# Designing an antibody against a bacterial dodecin domain

The target is a bacterial dodecin domain-containing protein: MSIAKVIEVIAEGDSLEGAVEAAVRDTGRTVREIKQVYVEGIQALVEDNRVVKYRINAKVTFVVE

The starting design is an antibody Fv: VH: QVQLVQSGAEVKKPGASVKVSCKASGYTFDKYLIHWVRQAPGQGLEWMGRILSPNFPIKYAPRLQDRVTMTRDTSTSTVYMELSSLRSEDTAVYYCARQYAFTIESYFKEIYWGQGTTVTVSS VL: DVVMTQSPLSLPVTLGQPASISCKSSQSLDLLEDDTLLNWFQQRPGQSPRRLIYKASSRDSGVPDRFSGSGSGTDFTLKISRVEAEDVGVYYCMQLLNLPWTFGQGTRLEIK

The two are predicted to dock like this:
Amino acid sequence: MSIAKVIEVIAEGDSLEGAVEAAVRDTGRTVREIKQVYVEGIQALVEDNRVVKYRINAKVTFVVE
Amino acid sequence: QVQLVQSGAEVKKPGASVKVSCKASGYTFDKYLIHWVRQAPGQGLEWMGRILSPNFPIKYAPRLQDRVTMTRDTSTSTVYMELSSLRSEDTAVYYCARQYAFTIESYFKEIYWGQGTTVTVSS
Amino acid sequence: DVVMTQSPLSLPVTLGQPASISCKSSQSLDLLEDDTLLNWFQQRPGQSPRRLIYKASSRDSGVPDRFSGSGSGTDFTLKISRVEAEDVGVYYCMQLLNLPWTFGQGTRLEIK
Repeated sequence: MSIAKVIEVIAEGDSLEGAVEAAVRDTGRTVREIKQVYVEGIQALVEDNRVVKYRINAKVTFVVE
Repeated sequence: QVQLVQSGAEVKKPGASVKVSCKASGYTFDKYLIHWVRQAPGQGLEWMGRILSPNFPIKYAPRLQDRVTMTRDTSTSTVYMELSSLRSEDTAVYYCARQYAFTIESYFKEIYWGQGTTVTVSS
Repeated sequence: DVVMTQSPLSLPVTLGQPASISCKSSQSLDLLEDDTLLNWFQQRPGQSPRRLIYKASSRDSGVPDRFSGSGSGTDFTLKISRVEAEDVGVYYCMQLLNLPWTFGQGTRLEIK
């Protein structure tokens, strides 16, 4: 029987796409069958008036058997 | 070594507000969720809410959301919890607690607790 | 909210004897296979909570091996194989799968 579960994670990347990919990659080290990532919030970290990193808080949905 | 140092004890009258601080030592301040948990005398633990950053949704316990405000000062690595319209049942030890927040494995990492701040509300 | 129910609430134990504390959750705390988001904390008199067990059964660093946790799903147990004087305090189970974090009512362990 497949059960869908949701966890909250925070991830960072040099780009927004990279932050989302990091959330998937890091979660995927522990679970399989990740189905979606819902990005609840985005923070751009700024130094010297330049964006240097993106941070997201996200809900990752995955399936367990 | 990571430490959470909280502000000192407070005595308040009903109807007043209290603002408790929690200062983190360390340069990874932005990678941690700060939770607030309180414990009334002789009672169990009650989660009040958590904060990561002022730009992300702060989560408050529904029972307290009308009276609690959490803020963050990144320049001082300090988180504040303010509870308004105090009642005698708000008498408790207030703890800040730090949770690492970047991976699924972070759910298994140690939660570090501040030393607690006693707030006494007396008429 | 996930309701956490502990029993017993008061646990007098003779030194050197075993102790057992039950915790039940209103819903499953299993995240994955053997990854259950259930922690056990010890709070000694006048101190902040200290985590003893995470993932229902994994001991934290520096926790004596006389402490063990077991269970999955909704039913969990903390055991102390031989109670020592330093074990006096209140023990809480805690779920961290969902917000709000919720705790059992606490079990006060005392030496009789």

The site spans the target's strands and a helix. The strands mix nonpolar residues such as Ile7 and Ile10 with charged ones such as Glu8, Glu12 and Arg55, while the helix contributes Asp26, Thr27 and Thr30.

All structures and binding outcomes here are computed, not measured. Each candidate is made from, and compared with, the best design so far, called the reference. Binder residues are marked VH or VL and numbered sequentially along each chain.

## 1. VL Leu31Val

The starting design has no reliably modelled pose, so its contacts are unknown. What happens when VL Leu31, in CDR-L1, is shortened to valine?

Result: Predicted binding is essentially unchanged, and the reference stays. The pose remains uncertain, leaving no contacts to interpret.

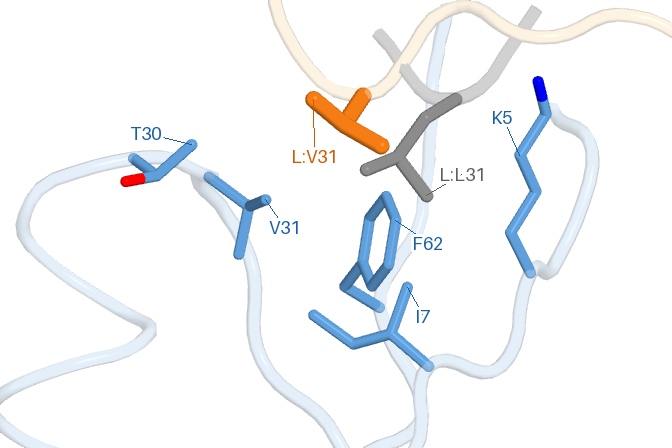
VL Leu31Val, with the old side chain gray, the new one orange, and target residues including Thr30, Val31 and Phe62 blue. The close-ups each come from a single predicted structure, whose polar contacts are dashed; some don't hold up in repeat predictions, and the text doesn't count them.

## 2. VH Phe102Ala + VH Tyr107Phe

Neither of these CDR-H3 aromatics has assignable contacts. What if the first loses its ring and the second its hydroxyl?

Result: The candidate ranks worse and is set aside. It also lacks a dependable pose, and the effects of the two mutations cannot be separated.

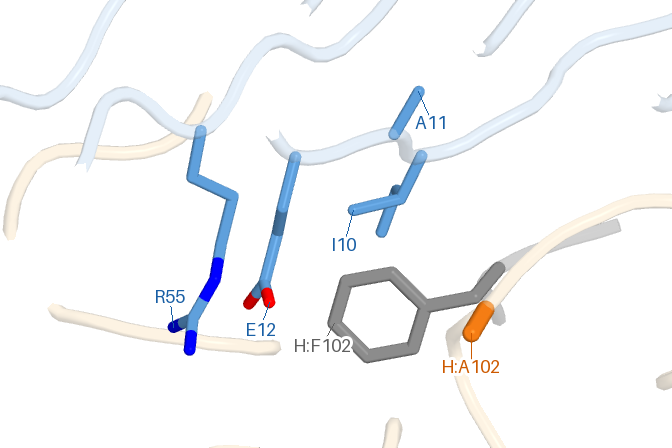
VH Phe102Ala beside target Ile10, Ala11, Glu12 and Arg55.

## 3. VH Ile104Leu + VH Tyr107Leu

With the contacts of both residues still unknown, how does CDR-H3 fare when an isoleucine and a tyrosine become leucines?

Result: Predicted binding is greatly improved, and this becomes the reference. A defined pose appears, in which VH Leu104 rests against target Ile7 and Thr27, between strand and helix. VH Leu107 makes no lasting contact with the target, so any contribution from it is probably indirect, perhaps through loop shape. This comparison alone cannot divide the credit.

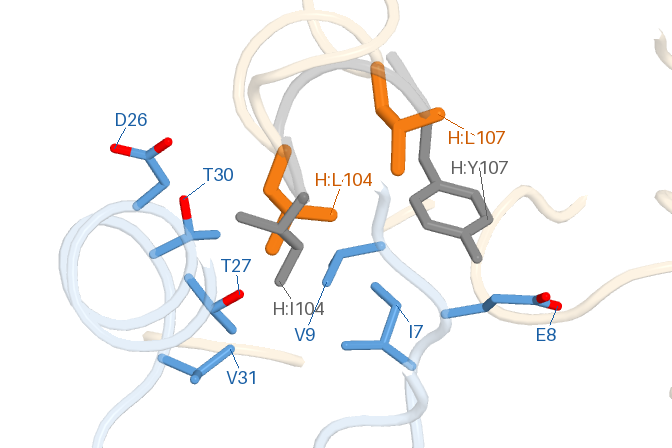
VH Ile104Leu + VH Tyr107Leu, with target residues including Ile7, Thr27 and Thr30.

## 4. VH Phe102Asn

In CDR-H3, VH Phe102 lies across target Ile10, Ala11, Glu12 and Arg55. What does a small, polar amide do in its place?

Result: The mutation is predicted to be very harmful, and the binder can no longer be placed reliably. Asparagine probably cannot replace the broad nonpolar face that the ring presents to the strands.

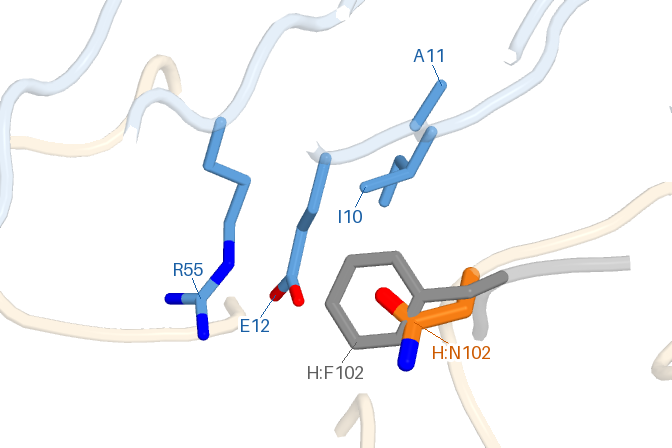
VH Phe102Asn with target Ile10, Ala11, Glu12 and Arg55.

## 5. VH Asp30Gln

VH Asp30, in CDR-H1, meets target Arg55 through a salt bridge and a backbone hydrogen bond. How does the longer, neutral glutamine compare?

Result: It ranks far worse and gives no settled pose. Glutamine can form hydrogen bonds but not a salt bridge, which suggests that the charge pairing helps position the binder.

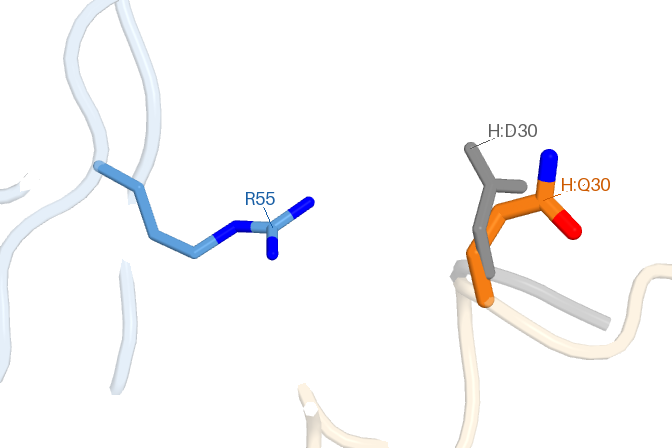
VH Asp30Gln next to target Arg55.

## 6. VH Ala101Met

VH Ala101, in CDR-H3, only grazes target Ile10. What follows when it becomes a long, flexible methionine?

Result: The mutation is predicted to destabilize the complex severely, and the pose becomes uncertain. A light contact need not mean spare room: methionine may crowd the target or the binder's own loops.

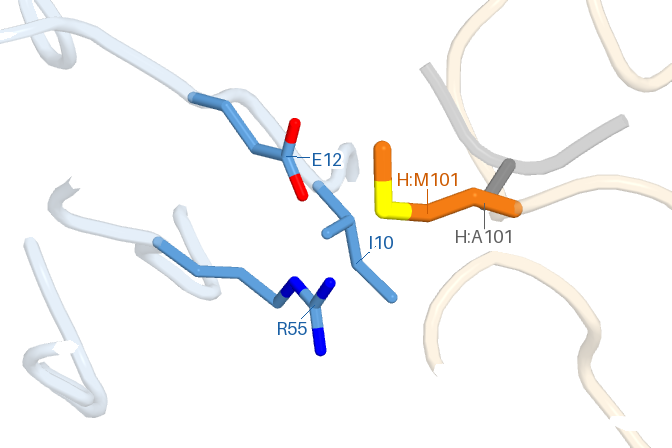
VH Ala101Met near target Ile10, Glu12 and Arg55.

## 7. VL Ser28Gln

VL Ser28, in CDR-L1, hydrogen-bonds to target Lys5 through both backbone and side chain. What is the effect of glutamine here?

Result: The change is predicted to be harmless, though it is not carried forward. VL Gln28 keeps the backbone bond and loses the side-chain one, which therefore seems to contribute little.

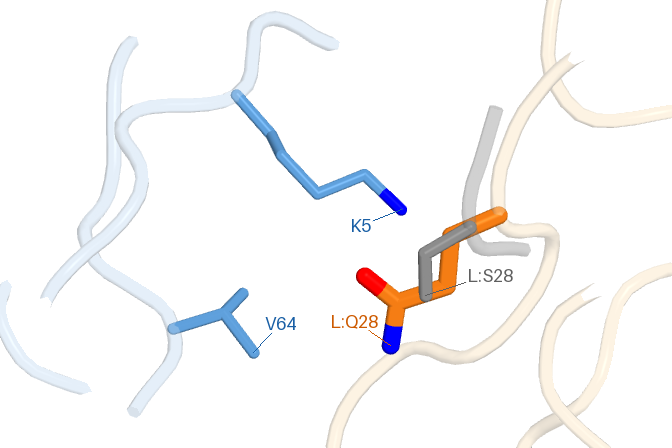
VL Ser28Gln with target Lys5 and Val64.

## 8. VH Leu104Ile

VH Leu104 contacts target Ile7 and Thr27. What if it returns to isoleucine while VH Leu107 stays?

Result: Predicted binding is reduced, so leucine is kept. VH Ile104 touches the same residues and also target Thr30, so the contacts do not explain the drop. This candidate differs from the start only by VH Tyr107Leu, which is evidently enough to give a defined pose.

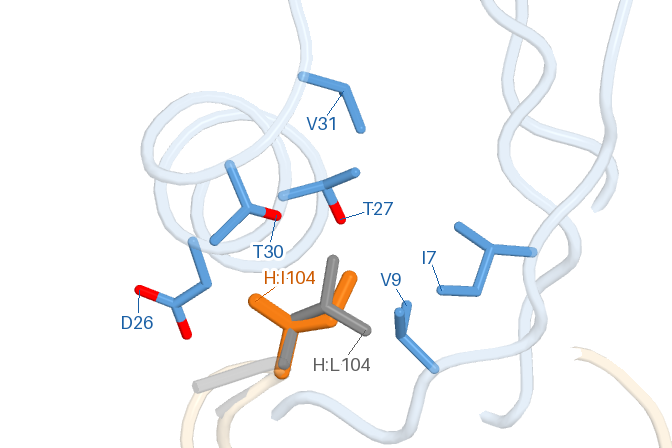
VH Leu104Ile among target residues including Ile7, Thr27 and Thr30.

## 9. VH Leu107Phe

VH Leu107 has no persistent contact with the target. Does putting an aromatic ring there make a difference?

Result: The candidate ranks far worse and loses its clear pose. Neither tyrosine nor phenylalanine at this position has given a reliable complex. One inference is that a ring disturbs the arrangement of CDR-H3, whereas leucine fits.

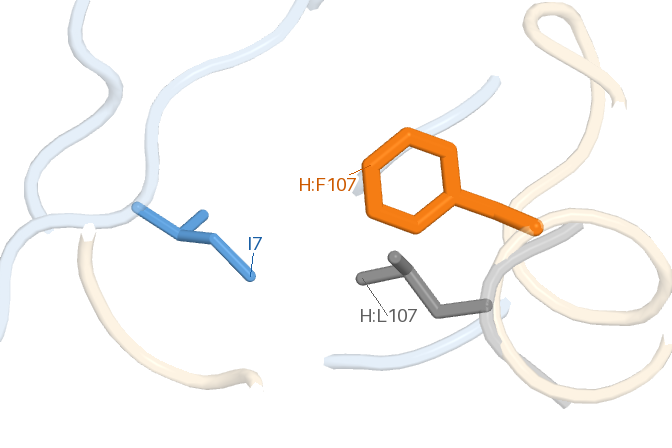
VH Leu107Phe laid onto the earlier design's pose, near target Ile7.

## 10. VH Asn55Leu + VH Leu104Asp

VH Asn55, in CDR-H2, brushes target Gln43, while VH Leu104 sits against target Ile7 and Thr27. What comes of making the first nonpolar and the second acidic?

Result: The pair is predicted to diminish binding sharply, and no trustworthy pose remains. Burying a charge beside target Ile7 is a plausible cause, but the CDR-H2 mutation may also contribute.

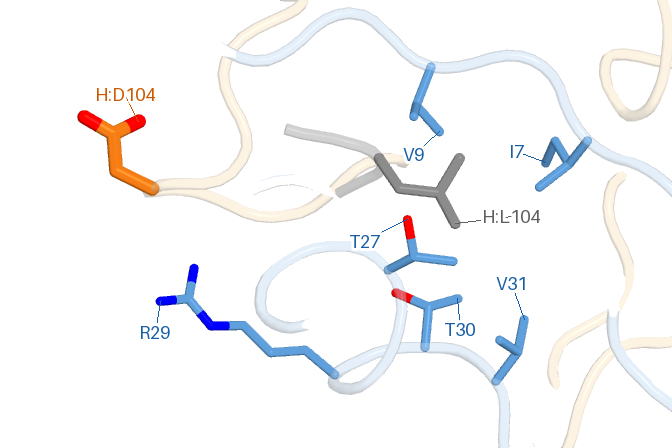
VH Leu104Asp laid onto the earlier design's pose, with target residues including Ile7, Thr27 and Thr30.

## 11. VH Pro57Gly

VH Pro57, in CDR-H2, makes only slight contact with target Gly41. What happens when rigid proline gives way to flexible glycine?

Result: The mutation is predicted to be helpful and joins the reference. VH Gly57 just reaches target Ile10. Its neighbour VH Phe56 shifts its packing from target Ile10 to Ile42, and VH Lys59 loses a salt bridge to target Glu40. Since glycine offers little contact itself, the gain probably comes from letting the loop settle differently.

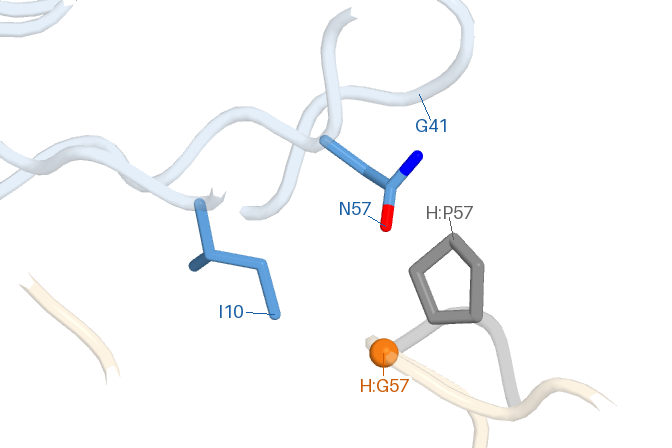
VH Pro57Gly with target Ile10, Gly41 and Asn57.

## 12. VH Phe56Tyr

VH Phe56 nestles among target Ile42, Gln43, Arg55, Ile56 and Asn57. What does adding a hydroxyl to its ring do?

Result: Predicted binding is greatly reduced. VH Tyr56 hydrogen-bonds to the backbone of target Gly41, Arg55 and Asn57, and to the side chain of that asparagine, but loses packing against target Ile42 and Asn57. The new bonds may not repay the cost of stripping water from the hydroxyl and repositioning the ring.

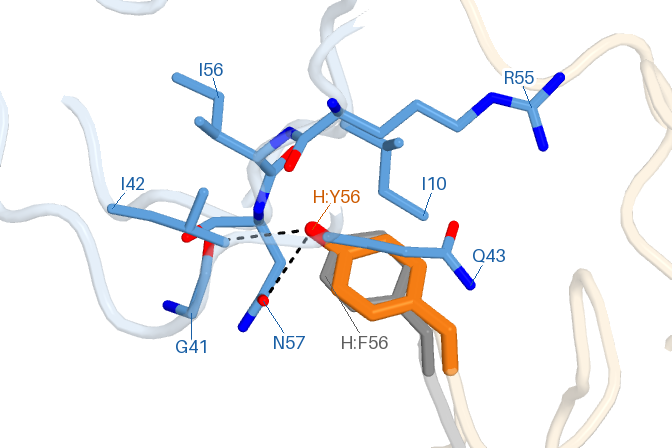
VH Phe56Tyr among target residues including Gly41, Ile42, Arg55 and Asn57.

## 13. VH Phe102Val

VH Phe102 still covers target Ile10, Ala11, Glu12 and Arg55. How does valine, also nonpolar but smaller, perform?

Result: It ranks far worse. VH Val102 only skims target Ile10 and Ala11. Elsewhere, VH Leu104 loses a backbone hydrogen bond to target Asp26, and VH Lys31 comes near the like-charged target Lys53. New salt bridges to target Glu40 and Arg29 do not compensate. The position appears to need the ring's reach as well as its nonpolar character.

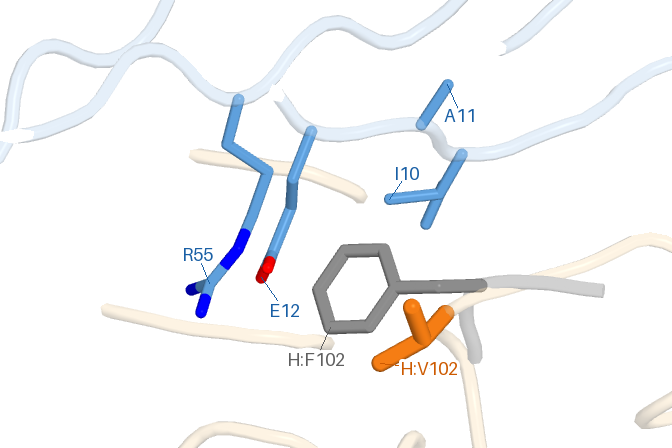
VH Phe102Val beside target Ile10, Ala11, Glu12 and Arg55.

## 14. VH Leu52Ala

VH Leu52, in CDR-H2, presses against target Ile10. What if it is trimmed to alanine?

Result: The mutation is predicted to be strongly destabilizing. VH Ala52 hardly reaches target Ile10, VH Phe102 loses its packing with target Ala11, and VH Leu104 loses its bond to target Asp26. Polar contacts form with target Arg55 and Glu40, but leucine's bulk seems more valuable, perhaps because it also supports the neighbouring loop.

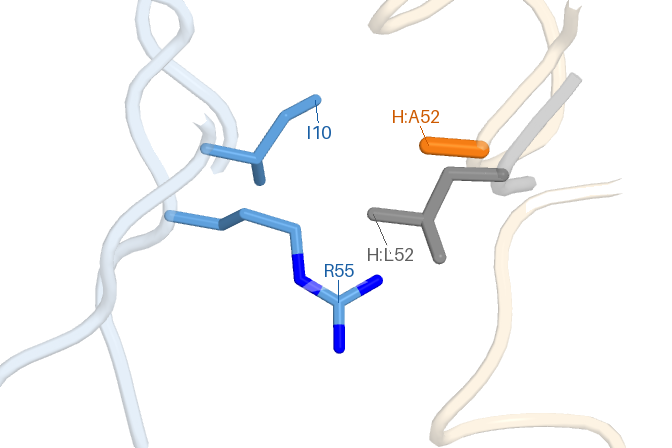
VH Leu52Ala with target Ile10 and Arg55.

## 15. VH Leu104Lys + VL Asp35Thr

VH Leu104 lies against target Ile7 and Thr27, with a backbone hydrogen bond to target Asp26. VL Asp35, in CDR-L1, lightly touches target Thr30. What happens when the first gains a charge and the second loses one?

Result: The candidate ranks worse, and neither mutation is kept. VH Lys104 retains the backbone bond and adds a hydrogen bond to the backbone of target Glu8, but loses leucine's packing. VL Thr35 sits more fully against target Thr30. The lost nonpolar contact is the likelier cause, although neither mutation is tested alone.

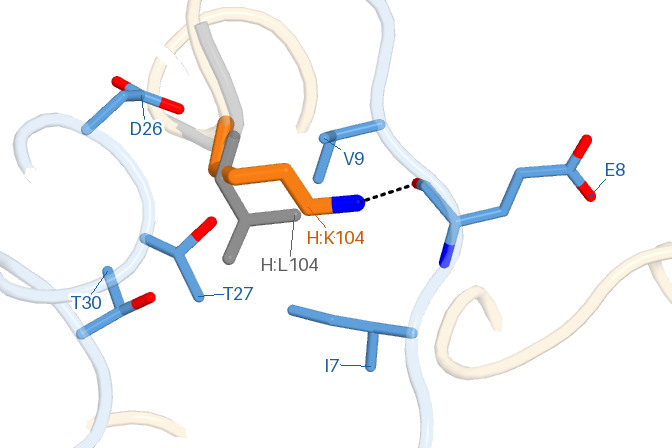
VH Leu104Lys with target residues including Ile7, Glu8, Asp26 and Thr27.

## 16. VL Leu32Ser

VL Leu32, in CDR-L1, leans on target Thr30, Val31 and Arg32, around the end of the helix. How does a small, polar serine fare there?

Result: The mutation is predicted to boost binding, and the candidate becomes the reference. VL Ser32 makes only glancing contact with target Thr30 and Val64, so its contacts do not explain the gain. Removing bulk may let nearby loops sit more comfortably.

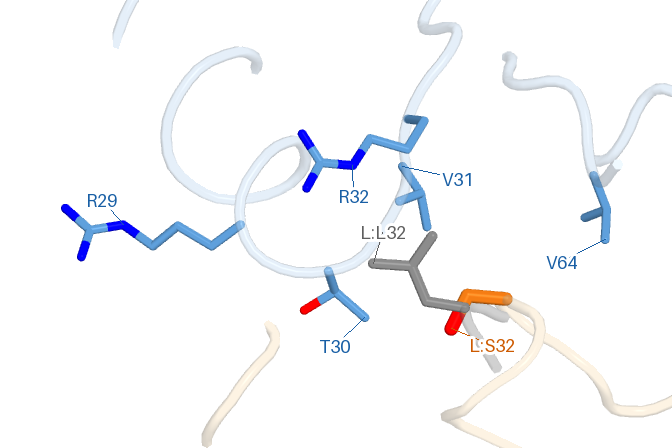
VL Leu32Ser near target residues including Thr30, Val31, Arg32 and Val64.

## 17. VH Leu104Ile

With VH Gly57 and VL Ser32 in place, VH Leu104 contacts target Ile7, Thr27 and Thr30, and its backbone bonds to target Asp26. How does isoleucine compare in this setting?

Result: Predicted binding is about unchanged, and the reference keeps leucine. VH Ile104 preserves the packing but loses the backbone bond, while VL Asn98 gains a hydrogen bond to the backbone of target Val6. These changes may offset each other. The same mutation ranks worse in candidate 8, so its effect appears to depend on the surrounding design.

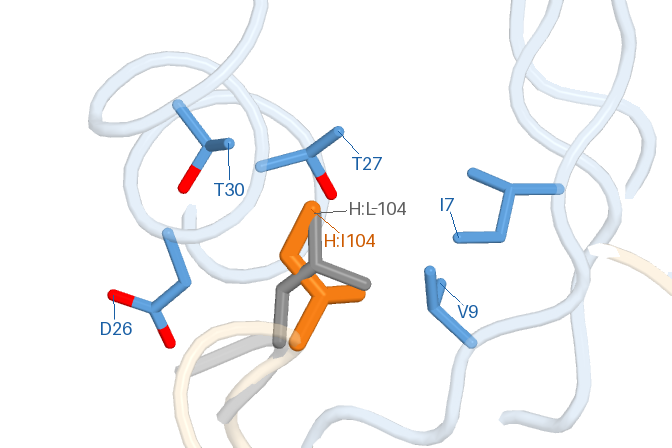
VH Leu104Ile with target residues including Ile7, Asp26, Thr27 and Thr30.

## 18. VH Asp30Ser + VH Phe56Arg

VH Asp30 pairs with target Arg55, and VH Phe56 fits against target Ile42, Gln43, Arg55, Ile56 and Asn57. What do a neutral serine and a positive arginine do in their places?

Result: Together they are predicted to be very harmful, leaving no reliable pose. The pair removes an acid and a ring while adding positive charge near target Arg55. Either mutation could be responsible, as both positions are sensitive in earlier candidates.

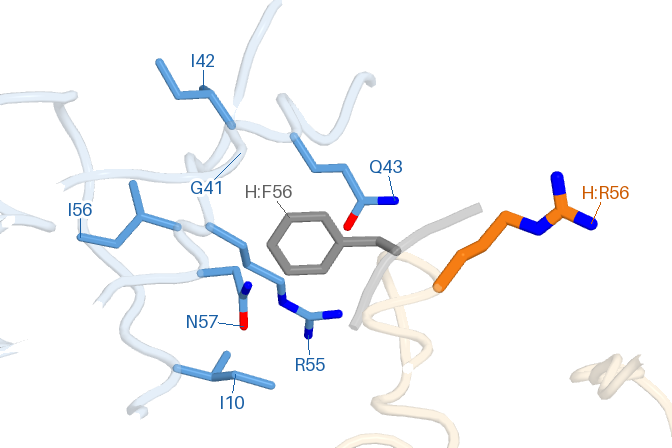
VH Phe56Arg laid onto the earlier design's pose, with target residues including Ile42, Gln43, Arg55 and Asn57.

## The best design

Candidate 16 is the best overall: VH: QVQLVQSGAEVKKPGASVKVSCKASGYTFDKYLIHWVRQAPGQGLEWMGRILSPNFGIKYAPRLQDRVTMTRDTSTSTVYMELSSLRSEDTAVYYCARQYAFTLESLFKEIYWGQGTTVTVSS VL: DVVMTQSPLSLPVTLGQPASISCKSSQSLDLSEDDTLLNWFQQRPGQSPRRLIYKASSRDSGVPDRFSGSGSGTDFTLKISRVEAEDVGVYYCMQLLNLPWTFGQGTRLEIK

It carries VH Pro57Gly + VH Ile104Leu + VH Tyr107Leu + VL Leu32Ser. It ranks far better than the start, and its interface is predicted with moderate confidence.

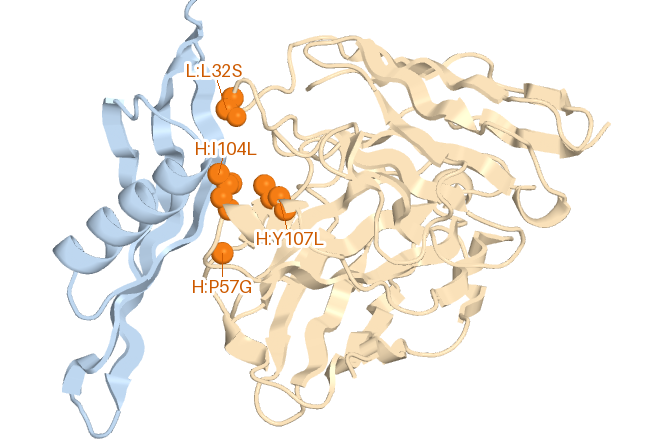
The whole final complex, with the target pale blue, the binder pale orange, and side chains that differ from the start as orange spheres.

## What does this target want from a binder?

On the strands, the predictions favor substantial nonpolar side chains: VH Phe102 and VH Leu52 over target Ile10, and VH Phe56 beside target Ile42. They also favor an acid at VH position 30, facing target Arg55. Modelled salt bridges link VH Arg50 and VH Lys59 to target Glu8, and VH Lys31 to target Glu12, but no candidate mutates these residues.

Between target Ile7 and the helix, the predictions favor an aliphatic residue at VH position 104, where leucine matches or beats isoleucine. Residues with little direct contact matter too, with leucine preferred at VH 107, glycine at VH 57 and serine at VL 32.

The predictions argue against shrinking VH Phe102 or VH Leu52, adding a hydroxyl to VH Phe56, neutralizing VH Asp30, placing a long side chain at VH 101, or putting a ring at VH 107. Charge at VH 104 also looks unfavorable, although that evidence comes only from paired mutations. In these models, extra hydrogen bonds and salt bridges do not make up for lost nonpolar fit at the main contact positions.